The target is the divalent-cation tolerance protein CutA from an unclassified Polaromonas: METSNDFCLLMTSVDSEAAAQALAGGMVEAGLAACVQVVPTTSFYVWKGDSRREAEYLLLAKTRTARVPALEDFIRAHHPYEIPELLQLPVAAGSVGYLAWLREGTRAAPLPPAPVQE

The starting binder is a nanobody: EVQLVESGGGVVQPGGSLRLSCAASGFTFSRKNMYWYRQAAGIERELIASISTSGATLYVDSVKGRFTISRDNSENTMYLQMNSLRAEDTGLYYCATGKPGSVGGERVWGQGTLVTVSS

Computed backbone of the complex, before any changes:
């Protein structure tokens, strides 16, 4: 296990699977997250005095902490909610190989004129 | 009062094209992300495309490459250009504002415009 402050999960949720897949795919394609997991959930909350129960899709974006400002901008631009859930969960430690993969998957978006690969 | 009015729906053959419009009023259109949804019979409304205040776009897989969302902030209007239409694109098309938040609230919807793709 490698301890580091350089990695985090960014957590958000949406109310349809198609929206979740579009956001998740966009985050990975833009290099803003190395992996985004989409998990069906049921959200329970109170709104204006009424108990609500809604099906949602939780997105867990695994990324470098340094990418969070750009990832937040992406989510705010495309999220179907005006005020979406956006929570950053720091990664206290991870396996060396996985963190290296995570770092490489988030290193360069947008690329300046073509840094030499690796 | 926030109002959204869709237009441009109609009957078209498979492979055809349509352009939908959404006229917006009652809010500062240029400061809001905007969305297209569609509803086929017996299914809940589902997001198909979004456009940010700066014009950045996102599409669901089922329409990617065939539909183009755009906006004209000077006319308070959003558009959906639909090309290569398929029978499964048949449905009621809605423009929408964003849901106020994860903790509740409702989107503002238009009344919808019907698109029928049939031979």
């Amino acid at each position: 296990m490698e301890t580091s402050n350089d990695f985090c999960l960014l957590m958000t949720s949406v109310d349809s699977e198609a929206a979740a897949q579009a956001l998740a795919g966009g985050m990975v394609e833009a290099g803003l997250a190395a992996c985004v997991q989409v998990v069906p959930t049921t959200s329970f909350y109170v709104w204006k005095g009424d108990s609500r129960r809604e099906a949602e899709y939780l997105l867990l974006a695994k990324t470098r902490t340094a990418r969070v400002p750009a990832l937040e901008d992406f989510i705010r631009a495309h999220h179907p909610y005006e005020i979406p859930e956006l929570l950053q969960l720091p990664v206290a430690a991870g396996s060396v190989g996985y963190l290296a993969w995570l770092r490489e998957g988030t290193r360069a978006a947008p690329l300046p004129p073509a840094p030499v690969q690796e | 009062e926030v109002q959204l009015v869709e237009s441009g729906g109609g009957v078209v053959q498979p492979g055809g094209s349509l352009r939908l419009s959404c006229a917006a009023s009652g809010f500062t259109f240029s400061r809001k992300n905007m969305y297209w949804y569609r509803q086929a019979a017996g299914i809940e409304r589902e997001l198909i495309a979004s456009i940010s205040t700066s014009g950045a776009t996102l599409y669901v897989d089922s329409v990617k490459g065939r539909f183009t969302i755009s906006r004209d902030n000077s006319e308070n209007t959003m558009y959906l250009q639909m090309n290569s239409l398929r029978a499964e694109d048949t449905g009621l098309y809605y423009c929408a504002t964003g849901k106020p938040g994860s903790v509740g609230g409702e989107r503002v919807w238009g009344q919808g415009t019907l698109v029928t793709v049939s031979s």

Residues are numbered sequentially along each chain, not by an antibody scheme. All structures and binding changes here are computed predictions, with nothing measured at the bench.

The site spans target helices (A18 to E29, F74 to H78), a loop (H79 to I83) and strands bearing Y45, W47, R52, E54 and E56. Initially, binder L47, S52, L58 and V60 rest against the helices, while binder N33 and Y35 hydrogen-bond to target backbone. CDR3 reaches across the loop to the strands. Binder K32, K64, K99 and R107 form salt bridges with target E82, E29, E54 and D15, respectively. Each design mutates the best binder so far, called the parent.

## Design 1: A56I

Predicted affinity following A56I falls sharply relative to the parent. In CDR2, A56 only grazes target H78, and with isoleucine the binder can no longer be placed confidently. A branched side chain may need more room than this spot offers.

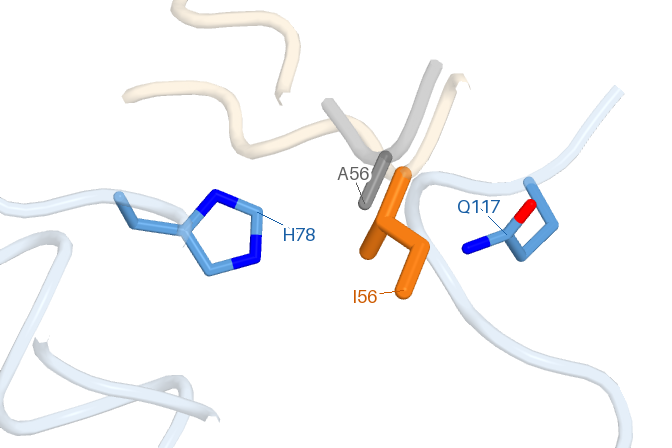
A56I beside target H78 and Q117, with the old side chain gray, the new one orange and target residues blue. Throughout, dashed lines are the polar contacts of just the one model drawn; a bond that most other predictions lack is treated as absent in the text.

## Design 2: N33Q

The computed binding call for N33Q is a loss. In CDR1, N33 hydrogen-bonds to the backbone of target R76 and A77. Glutamine keeps the amide but gives no reliable pose, perhaps because its extra methylene carries that amide past its partners.

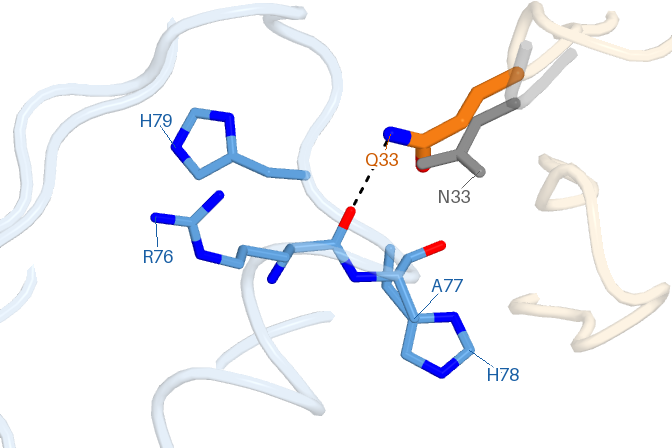
N33Q with target R76, A77, H78 and H79.

## Design 3: L58M/K99N/P100F

The prediction is that L58M/K99N/P100F greatly weakens binding. In CDR2, L58 nestles against target A22, L23 and H78. In CDR3, K99 pairs with target E54 and lies against Y81, while the K99 and P100 backbone bonds to the target loop. Both patches change at once and the pose becomes uncertain, so no single mutation can be blamed.

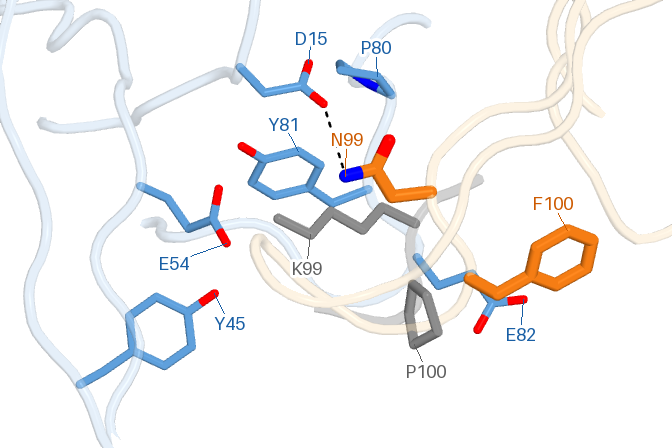
K99N and P100F with target D15, Y45, E54 and P80 to E82.

## Design 4: A56Y

Modelled affinity following A56Y turns out far lower. Alanine's light touch on target H78 gives way to an unresolved binding mode. With both an aliphatic and an aromatic replacement faring badly, bulk is the likely problem.

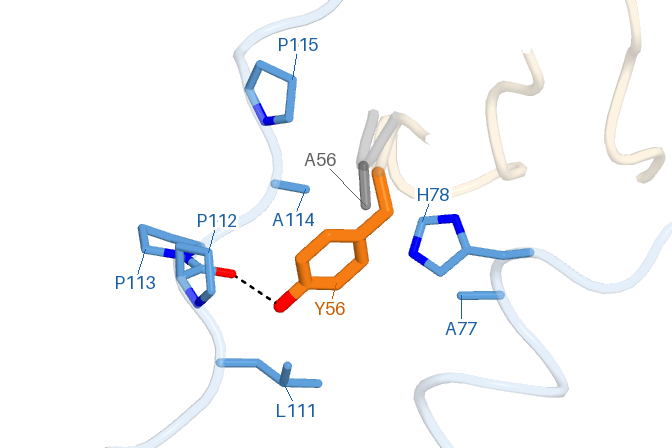
A56Y with target A77, H78 and L111 to P115.

## Design 5: L58V

Following L58V, the binder is expected to bind much more weakly. No dependable pose remains. Valine is still hydrophobic, but it is shorter and branches nearer the backbone, so it probably cannot span target A22, L23 and H78 as leucine does.

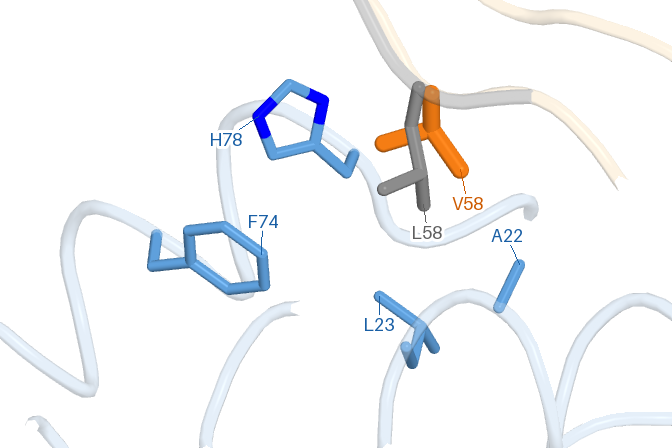
L58V laid onto the parent's pose, with target A22, L23, F74 and H78.

## Design 6: Y35R

With Y35R, predicted affinity decreases from the parent's level. This CDR1 tyrosine lies against target H79 and P80 and hydrogen-bonds to the H79 backbone. Arginine leaves the placement in doubt, suggesting that a flexible, charged chain is a poor substitute for the ring.

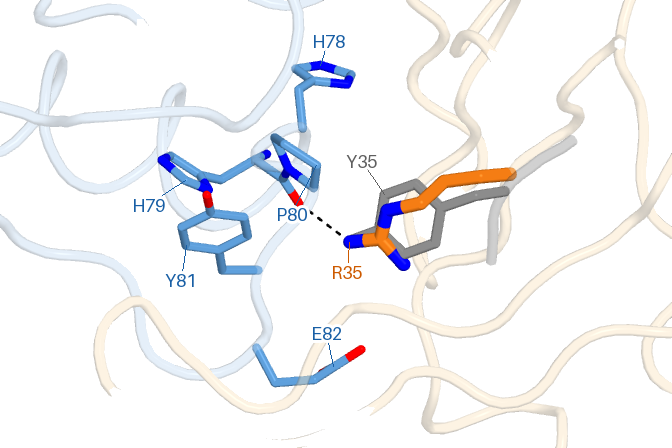
Y35R with target H78 to E82.

## Design 7: Y35F

The computed call for Y35F is a gain, and this design becomes the parent. Phenylalanine keeps the ring against target H79 and P80 but gives up the hydrogen bond. Elsewhere, binder E106 loses its salt bridge to target R52.

Lost contacts do not explain a gain. One possibility is that the hydroxyl costs more to strip of water than its bond repays.

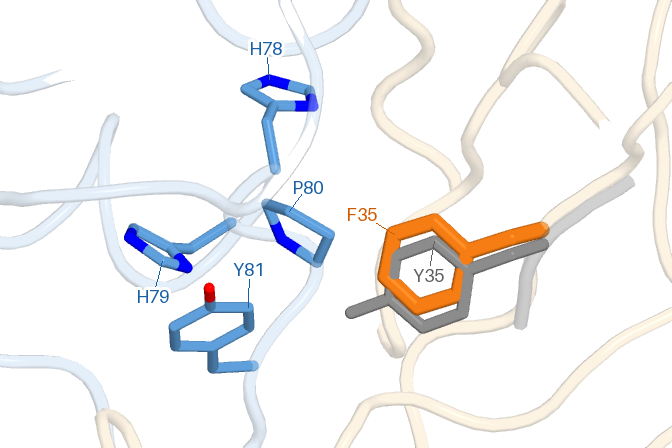
Y35F with target H78, H79, P80 and Y81.

## Design 8: G98K

The expectation is that G98K weakens binding greatly. In CDR3, glycine only skims target P80 and E82, whereas lysine presses against P80 to E82 and bonds to the backbone of target R76, H79 and Y81. The pose shifts, bringing binder F35 and S50 onto target H78 but costing binder K99 its links to target E54, P80 and Y81. The new contacts apparently do not repay the rearrangement.

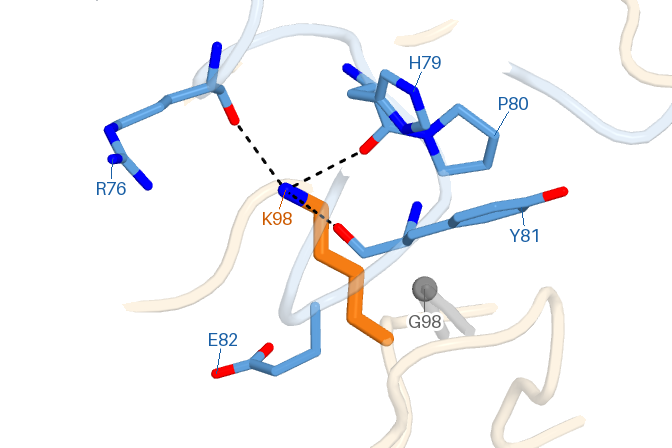
G98K with target R76 and H79 to E82.

## Design 9: N33L/S50H/G104M

Predicted affinity after N33L/S50H/G104M comes out far lower. In the parent, S50 in CDR2 brushes target H78, and G104 in CDR3 brushes target Y45 and W47. Leucine cannot reproduce N33's side-chain bonds to target R76 and A77, a plausible cause, but three mutations and no trustworthy pose leave that unsettled.

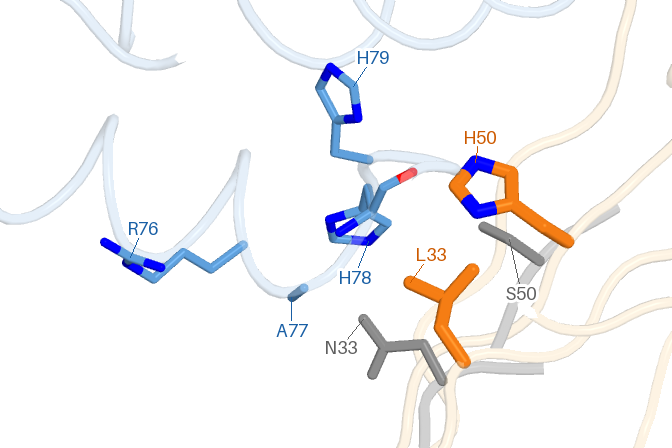
N33L and S50H with target R76 to H79.

## Design 10: G101L

Following G101L, the binder is predicted to bind more weakly. This CDR3 glycine hardly meets target Y81 and I83, while leucine settles against target W47 and I83. Binder S50 gains a hydrogen bond to target H78, but binder S102 loses one to the backbone of target E85. The added packing may come at the expense of a loop shape that glycine allows.

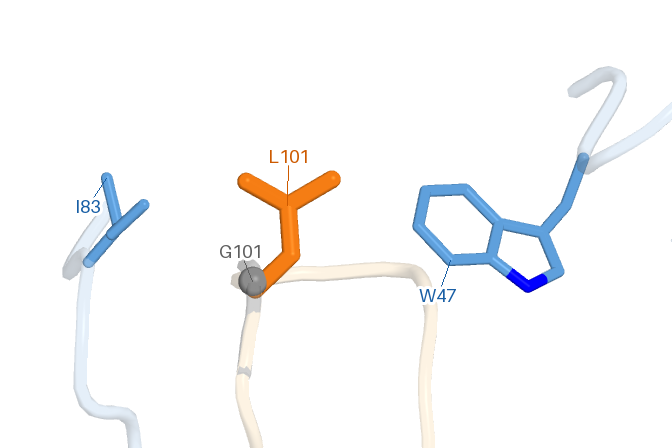
G101L with target W47 and I83.

## Design 11: F35M/S52R/G105R

Against the parent, computed affinity drops steeply with F35M/S52R/G105R. The mutations remove the ring on target H79 and P80, enlarge a serine lying against target A77, and replace a CDR3 glycine at the edge of target W47. No convincing pose emerges. Ring loss or crowding could be responsible, but the effects cannot be separated.

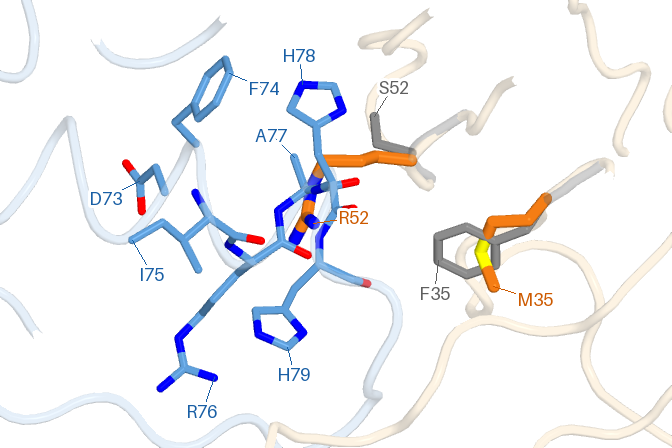
S52R and F35M laid onto the parent's pose, with target D73 to H79.

## Design 12: L58V

The modelled call for L58V, now alongside F35, is a large loss. Leucine's contacts with target A22, L23 and H78 again give way to an uncertain placement. The same result in two backgrounds supports the idea that leucine's reach matters.

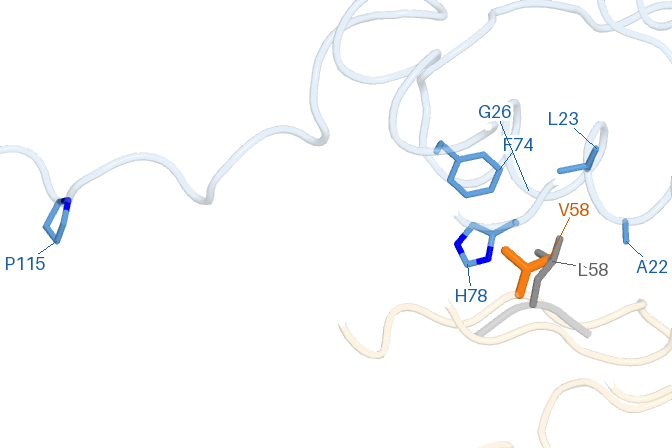
L58V with target A22, L23, G26, F74 and H78.

## Design 13: P100R/G104K/G105N

The prediction is that P100R/G104K/G105N strengthens binding, and all three CDR3 mutations carry forward. Where glycines made little contact, K104 now lies along target Y45 and forms a salt bridge with E56, and N105 hydrogen-bonds to target D15 and leans on Y81. R100 merely grazes target E82, losing proline's backbone bond to target I83.

The pose also shifts. Binder F35 and S50 engage target H78 and binder L58 reaches target F74, while binder K99 lets go of target E54, P80 and Y81. Polar side chains plausibly suit this acidic patch, but the credit belongs to the set.

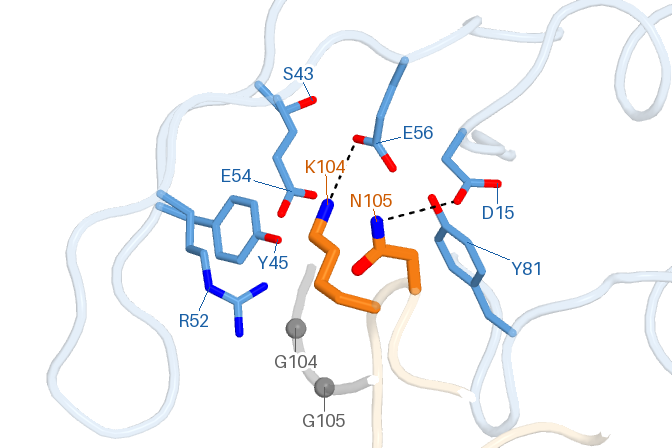
G104K and G105N with target residues including D15, Y45, E56 and Y81.

## Design 14: K99L/G101E/E106G

Computed affinity following K99L/G101E/E106G turns out much lower. Binder L99 removes a positive charge near target K48, and binder E101 scarcely reaches target W47. Glycine at 106 erases a hydrogen bond and packing with target W47, plus a salt bridge to K48. That loss may matter most, though it is not isolated. Binder S102 and K104 gain packing, but N33 and S102 lose bonds to target backbone.

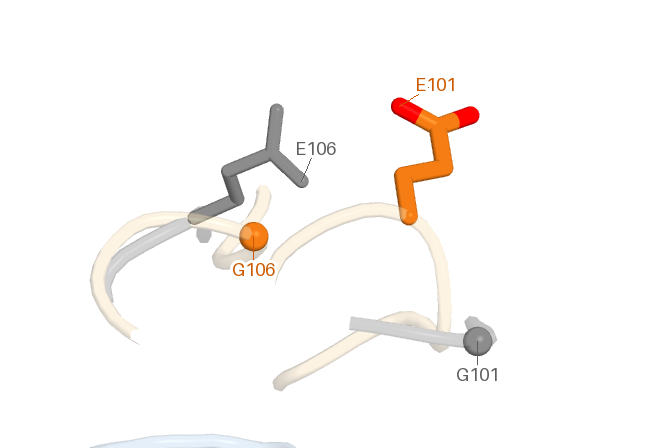
E106G and G101E with the parent laid onto the new pose and no target residue close enough to draw.

## Design 15: N105R

Following N105R, the binder is expected to bind more strongly, making this the new parent. Arginine turns the hydrogen bond with target D15 into a salt bridge and rests against target D15 and E54, leaving Y81. Binder E106 switches its salt bridge from target K48 to R52. A long, positive side chain seems well matched to the two acidic neighbours.

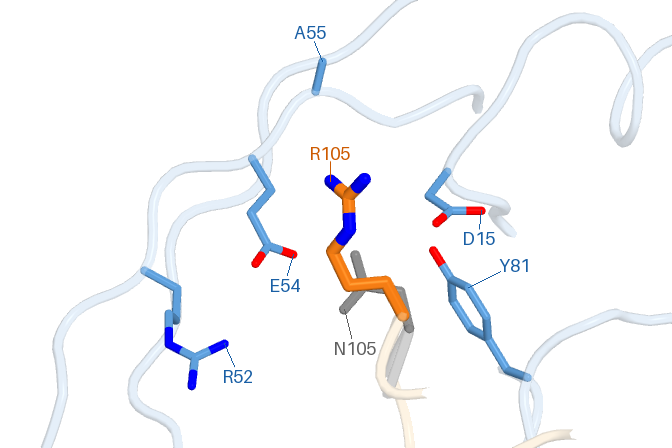
N105R with target D15, R52, E54, A55 and Y81.

## Design 16: K99H

Modelled affinity with K99H falls far below the parent's. Both side chains only brush target E82, so local contacts do not explain it. Elsewhere CDR3 gains contacts, but binder N33, F35 and L58 lose a bond to target A77, packing with H78 and packing with F74, respectively. K99 may help indirectly, by influencing how the binder sits.

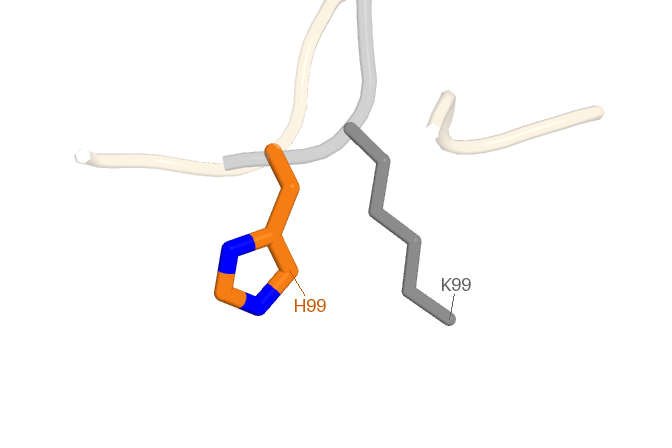
K99H, with no target residue near enough to draw.

## Design 17: A56S

The predicted binding call for A56S is essentially no change, so the parent stays. Serine turns a glancing contact with target H78 into a hydrogen bond, and binder E106 adds a salt bridge to target K48, without evident benefit. Set beside isoleucine and tyrosine, serine suggests that small size is what counts here.

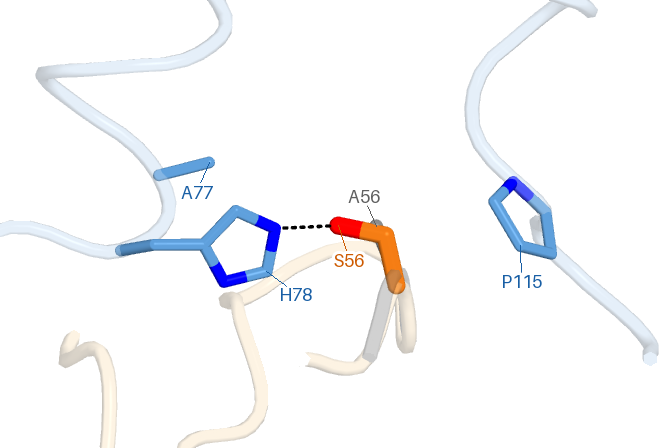
A56S with target A77, H78 and P115.

## The resulting binder

The best binder is design 15, which carries Y35F/P100R/G104K/G105R relative to the start: EVQLVESGGGVVQPGGSLRLSCAASGFTFSRKNMFWYRQAAGIERELIASISTSGATLYVDSVKGRFTISRDNSENTMYLQMNSLRAEDTGLYYCATGKRGSVKRERVWGQGTLVTVSS

It is predicted to bind far better than the starting nanobody, with a confidently modelled interface.

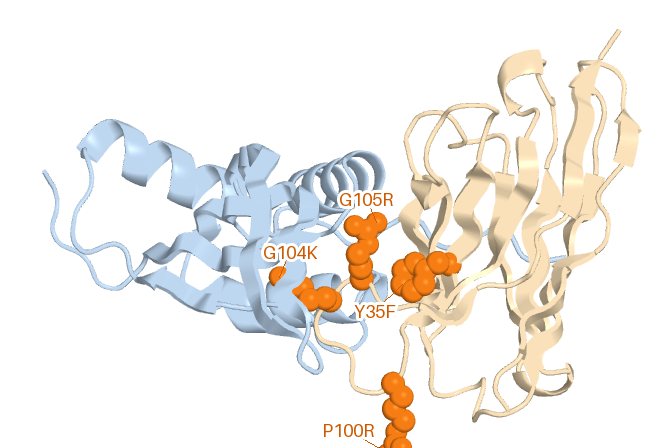
The final complex, with the target pale blue, the binder pale orange and side chains that differ from the start as orange spheres.

## What this target wants

Around the target helices and the start of the loop, the predictions favor a close fit. That means leucine at binder 58 against target A22, L23, F74 and H78, phenylalanine at 35 against target H78 to P80, and asparagine at 33 bonding to the backbone of target R76 and A77. Binder position 56 is best kept small, as alanine or serine.

Across the acidic surface, they favor long, positive side chains: binder K104 for target E56, and R105, beside the original R107, for target D15. Of these, only R105 is tested alone. Binder S102 holds the backbone of target I83, V103 covers target W47 and I83, and E106 meets target R52. The salt bridges from binder K32 and K64 persist, though neither position is varied.

The predictions argue against bulk at binder 56, shortening L58, lengthening N33, removing the ring at 35, replacing K99, or putting large side chains at G98 and G101. A new contact is best judged together with what it displaces elsewhere in the interface.